The target is the putative monooxygenase YcnE from Eubacteriales.

Target sequence: MIVILAKNYVKSNEVDKFIEYAEELVKETRKEKGCISYDLCQDLNYKNIFVFVEKYENKEAIEIHNKSEHFTTIVPKLKDLKEKESEVSKYETMYEIY

Starting minibinder: HHEQVQQLIQQIRRHMEEIRQRRQNGQQNQQQRERDEKQNEINQQMLQRIQELMQQGLSDQEIQKRILQEFAGPDNEILLRIFGF

A model of the two together, with the target as the first chain:
Amino acid sequence: MIVILAKNYVKSNEVDKFIEYAEELVKETRKEKGCISYDLCQDLNYKNIFVFVEKYENKEAIEIHNKSEHFTTIVPKLKDLKEKESEVSKYETMYEIY
Amino acid sequence: HHEQVQQLIQQIRRHMEEIRQRRQNGQQNQQQRERDEKQNEINQQMLQRIQELMQQGLSDQEIQKRILQEFAGPDNEILLRIFGF
């Protein structure tokens, strides 16, 4: 299982718009084969900071996600709402920890 | 026009300059050098493709969509940071 944490810094006046587009992205992404989970999380203190917490079966599932209609259409709209580049980190789950 | 795509071009070029600075300052180990070289090849391909799409008269939205379709992936770390995925 691959875990992605995508931290986004949203312009303070665009937070509602960001949530609107991100909710559609989350909804469609959760339908993808090989998407285990896809969650938008807001920082408890900095209301303009959001993290996508993404879990995929494998790298092929990530490729399907990156080529999807909802990803390629919505993600450029999210880019315009950010005040700076995102911080993205990738992890593989340690097998047998569950 | 093409304000959003011009911003994308500038972001890609900024990352290419950061890679050059790491190489000049000796701040690359072997693994970082290999990733940087691969990313630079992808960056040049993206810039060339963006210019081609702009010459076709596509909108900023369509150009960004096509660049994601053609270049997005877990190994394109610069594009990951630019778009936040």

All structures and binding changes here are computed predictions, not measurements.

What happens when L68F and Q69V go into the binder's third helix? Predicted binding is greatly reduced. L68 sits against target F71, T72, V75 and P76, and phenylalanine keeps all but P76, while valine still meets T72. The larger ring may fit this patch poorly, though the two edits cannot be separated.

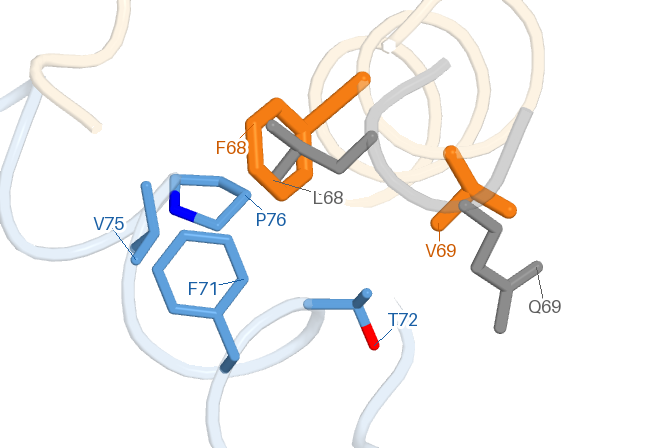
L68F and Q69V, with old side chains in gray, new ones in orange, and target F71, T72, V75 and P76 in blue. These views use one predicted model apiece and draw its polar contacts as dashes; a bond that most other predictions lack is treated as absent in the text.

How about Q4F in the first helix, with G73Q in a loop? The pair ranks lower than the start. Phenylalanine still rests on target D80 but cannot make glutamine's hydrogen bond to it. Binder G73 only grazes target N66, and its replacement finds no steady partner, so either edit could be costly.

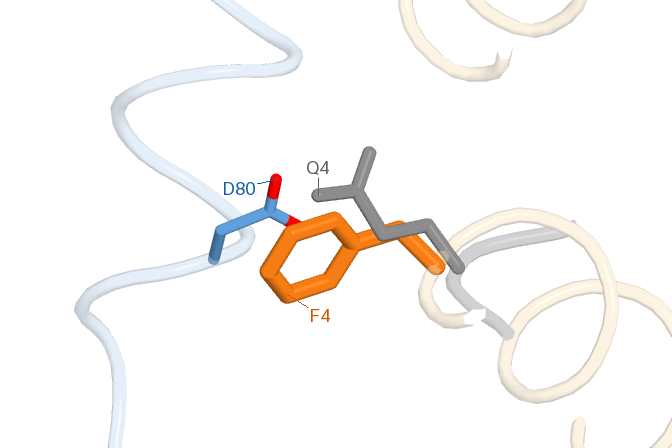
Q4F beside target D80.

What do Q61M in the third helix and L80M in the fourth do? Predicted binding is improved, making this the best design so far. Binder Q61 hardly reaches the target, whereas M61 lies against its P76 and K77. M80 keeps leucine's contact with target V88 and adds K90. Flexible methionines may settle well along the lysines' carbon chains, but neither edit earns the credit alone.

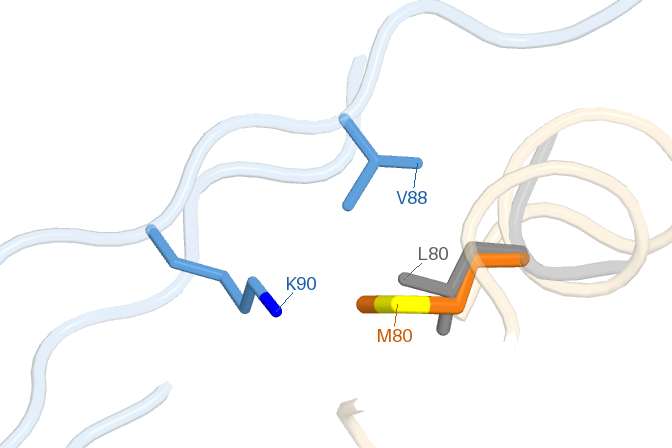
L80M with target V88 and K90.

With both methionines carried forward, how do H15R in the first helix and R81S in the fourth fare? Computed binding goes down. R15 trades histidine's hydrogen bond and packing with target E85 for a salt bridge. S81 keeps the backbone pairing with target S86 and adds a hydrogen bond there. These contacts offer no clear explanation, although binder D75 loses its salt bridge to target K59.

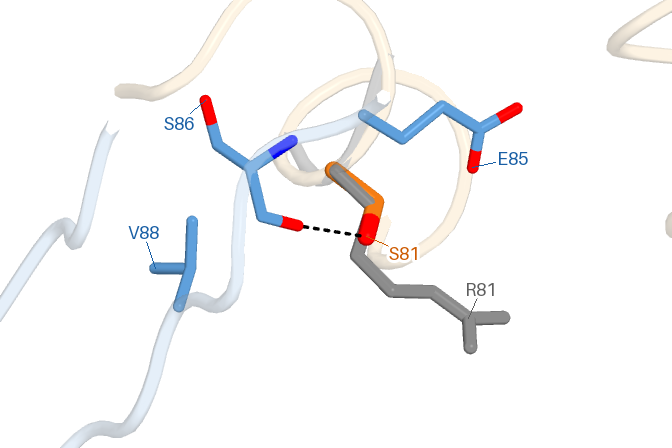
R81S near target E85, S86 and V88.

What if Q11H in the first helix is paired with L68V? Predicted affinity decreases. Binder Q11 hydrogen-bonds to target K79 and E85, while histidine reaches only E85. Valine holds on to target F71 and T72 but gives up V75 and P76, suggesting it is too short to span the patch.

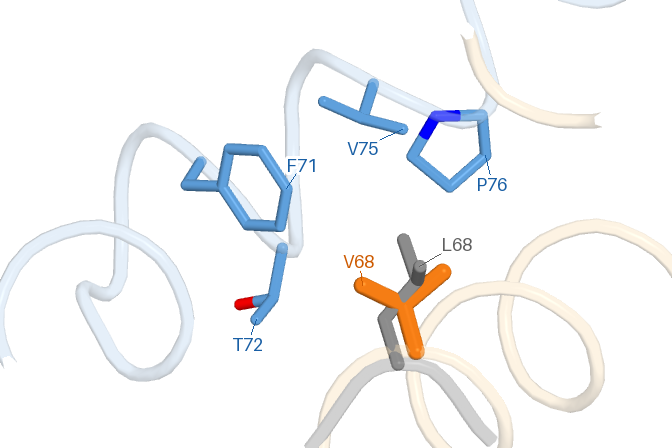
L68V against target F71, T72, V75 and P76.

Does A72G, at the end of the third helix, make a difference? Predicted binding is essentially unchanged, and the edit is not kept. Alanine touches target N66 and makes a backbone hydrogen bond to K67, while glycine only brushes them. A new salt bridge from binder E77 to target K90 may offset the loss.

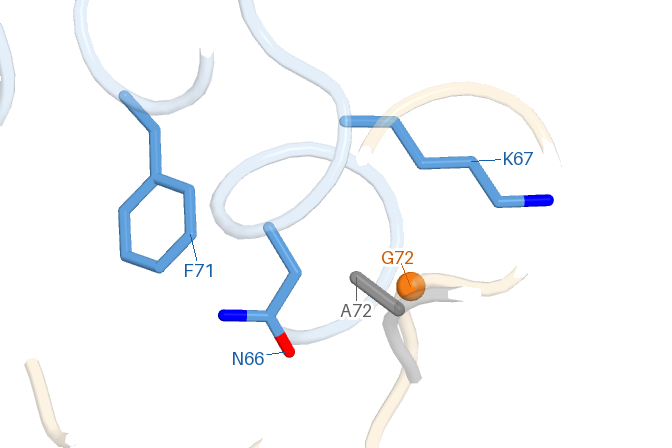
A72G near target N66, K67 and F71.

What does M61R do in the same helix? It is predicted to be tolerated, ranking about level, so M61 stays. Arginine keeps the contact with target K77 and exchanges packing on P76 for a salt bridge to D80, apparently an even trade.

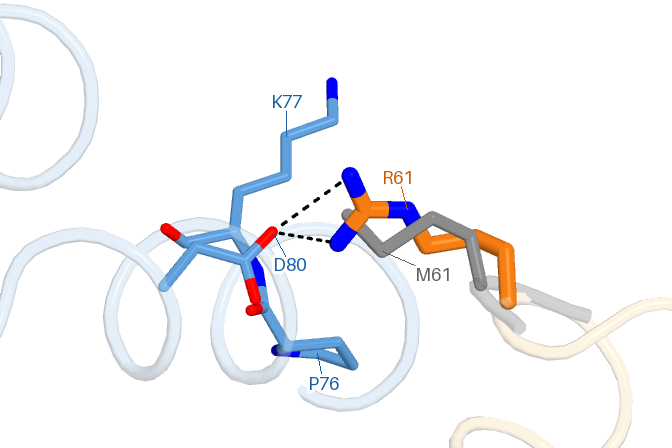
M61R with target P76, K77 and D80.

How does the third helix take Q64R and A72Q? This step ranks far lower. In the best design so far, Q64 leans on target P76 and A72 sits close to target N66 and K67. The variant cannot be placed reliably on the target, so crowding by the longer side chains is only a guess.

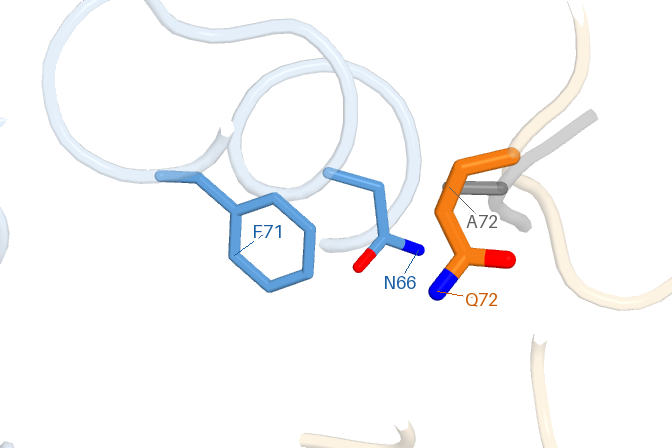
A72Q with target N66 and F71.

What about G84E in the binder's tail? Computed binding drops sharply. Glycine lies lightly against target residues including A6, N8, F52 and S86. Glutamate gains packing on target V88 and a salt bridge to K90, but contacts shift elsewhere, with binder L68 leaving target V75. Making room for a side chain may cost more than the bridge returns.

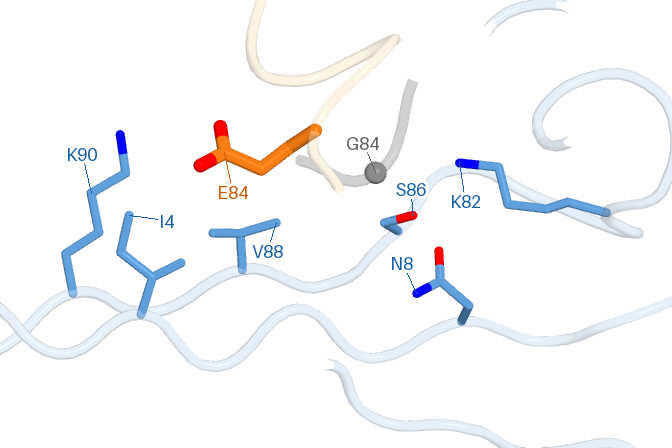
G84E among target I4, N8, K82, S86, V88 and K90.

Does the smaller, uncharged G84T behave differently? It too is predicted to be very damaging. Threonine also meets target V88, while binder P74 loses its hold on target I62 and K90. Two unlike replacements faring so poorly suggests that this spot needs glycine's small size or backbone freedom.

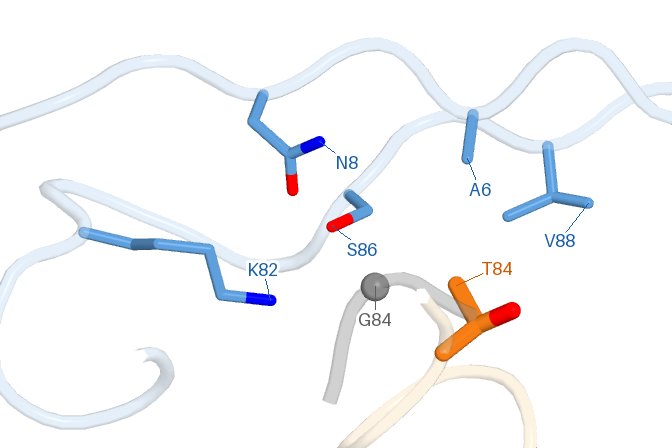
G84T among target A6, N8, K82, S86 and V88.

What comes of F85A, at the tip of the tail? Predicted affinity increases, and the edit joins the best design so far. Phenylalanine rests on target N66 and F71. Alanine instead touches target F52, and its backbone hydrogen-bonds to Y38 and H65. Binder G84 also gains a backbone bond to target N8. Removing the ring seems to let the tail tuck in where its backbone finds polar partners.

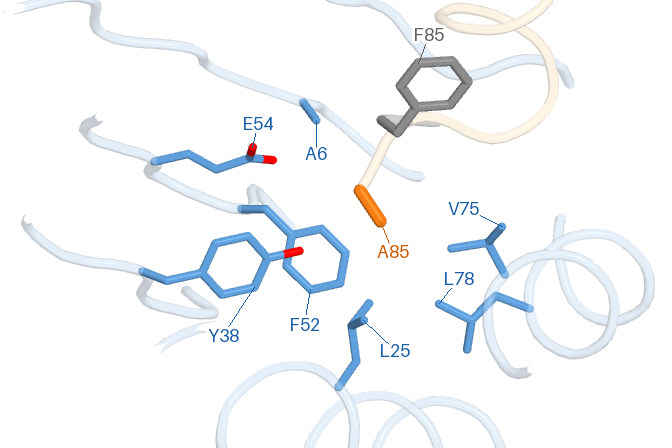
F85A with target A6, L25, Y38, F52, E54, V75 and L78.

How do K65Y in the third helix and F83R in the fourth compare? Predicted binding is severely reduced, and no dependable bound arrangement emerges. Tyrosine cannot replace lysine's salt bridge to target E69, and arginine puts a charge where phenylalanine nestles against target V75, P76 and K79. Either could be responsible.

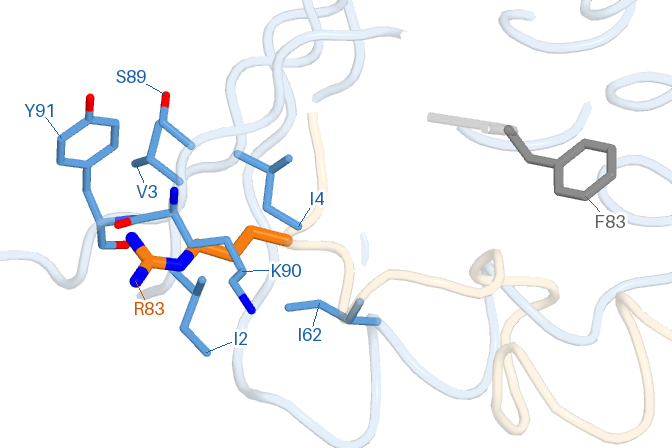
F83R, with the variant laid onto the earlier design's pose, near target I2, V3, I4, I62, S89, K90 and Y91.

And K65G together with A85L? This design ranks far below the best so far. Glycine gives up the salt bridge to target E69 and may loosen the helix. Leucine lies on target F71, as the original phenylalanine did, and loses the backbone bonds to Y38 and H65. That fits a preference for a small last residue, though this step does not isolate it.

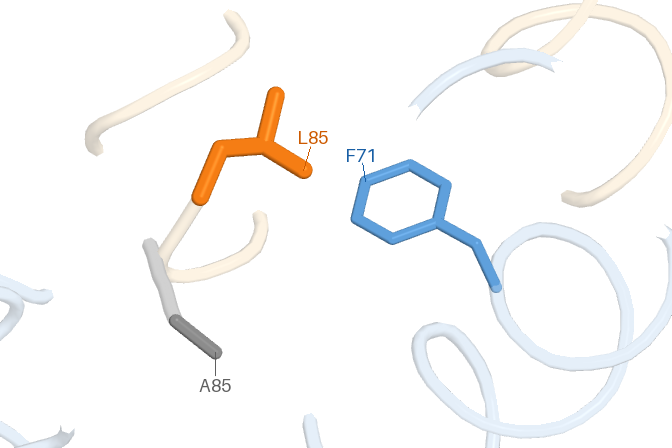
A85L beside target F71, with the old binder laid onto the new pose.

What is the effect of F83I on its own? Computed binding falls steeply. Isoleucine keeps target V75, picks up F71 and makes a backbone hydrogen bond to K82, but no longer covers P76 or K79. Being hydrophobic is apparently not enough here, and the ring's reach and flat shape probably matter.

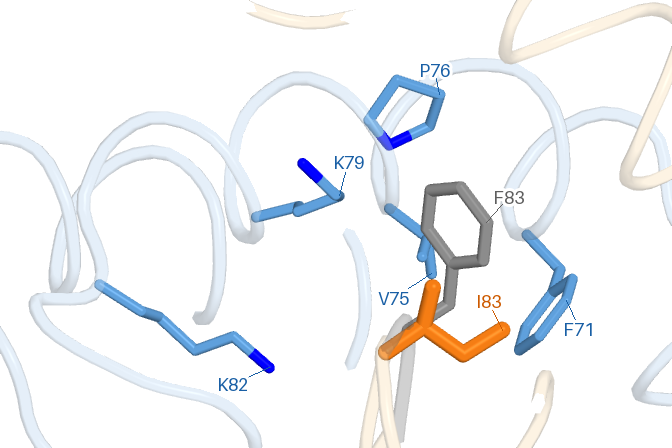
F83I with target F71, V75, P76, K79 and K82.

What if A72G returns, alongside I78S in the fourth helix? Predicted binding is improved, and both edits are kept. G72 replaces alanine's packing on target N66 with a backbone hydrogen bond. I78 only skims target E85, and serine has no lasting contact. Elsewhere, binder R14 and H15 engage target E85, and binder D75 bridges to target K90. A72G alone was neutral, but that was before F85A, so the gain cannot be assigned to I78S.

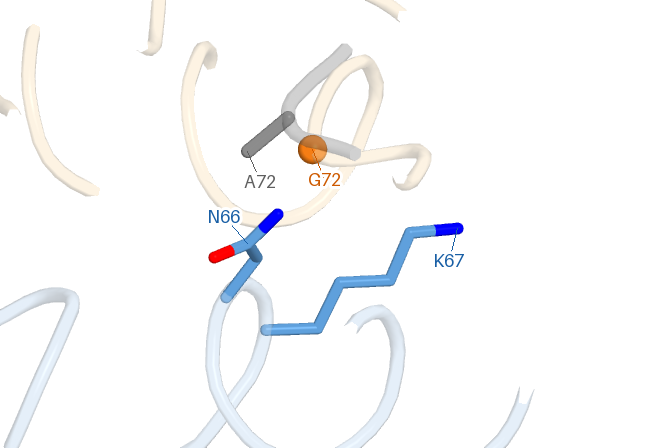
A72G beside target N66 and K67.

Where do R81L and F83A, both in the fourth helix, leave the design? Predicted affinity decreases greatly. Leucine touches target V88 but loses arginine's salt bridge to E85 and the backbone pairing with S86. Alanine meets target F71 and bonds to K82 through its backbone, yet gives up the ring's contacts with V75, P76 and K79. Both losses plausibly contribute.

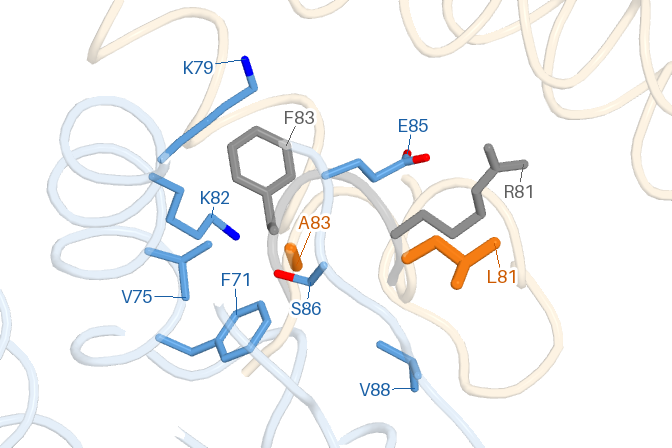
F83A and R81L with target F71, V75, K79, K82, E85, S86 and V88.

The best design overall carries Q61M, A72G, I78S, L80M and F85A. It ranks far higher than the start, and its interface is predicted with confidence.

Final sequence: HHEQVQQLIQQIRRHMEEIRQRRQNGQQNQQQRERDEKQNEINQQMLQRIQELMQQGLSDMEIQKRILQEFGGPDNESLMRIFGA

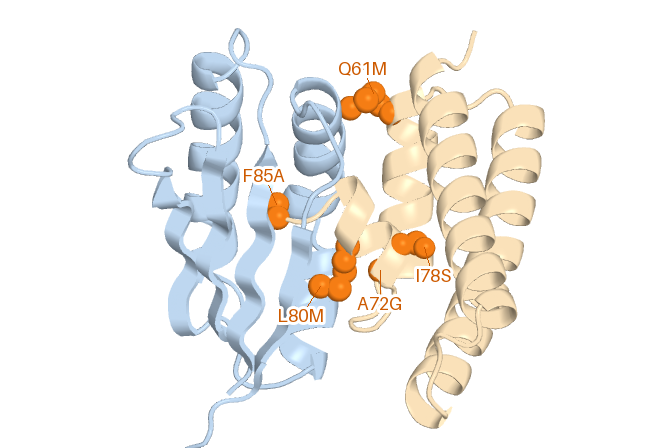
The final complex, with the target in pale blue, the binder in pale orange and side chains that differ from the start as orange spheres.

So what does this target want from a binder? The predictions most clearly favor an aromatic F83 against target V75, P76 and K79, followed by a slim G84 and A85, whose backbones reach target N8, S86, Y38 and H65. They also favor designs with leucine at binder position 68 and long, flexible side chains at 61 and 80, beside target K77 and K90 respectively.

Around that packing, the favored designs keep polar partners: binder Q4 for target D80, binder K65 for target E69, binder D75 for target K59 and K90, and binder Q11, R14, H15 and R81 for target E85. The evidence for these is less direct, coming from contacts and paired edits. The predictions argue against replacing the ring at binder position 83, adding a side chain at 84 or putting bulk at 85, even when the edit brings new contacts.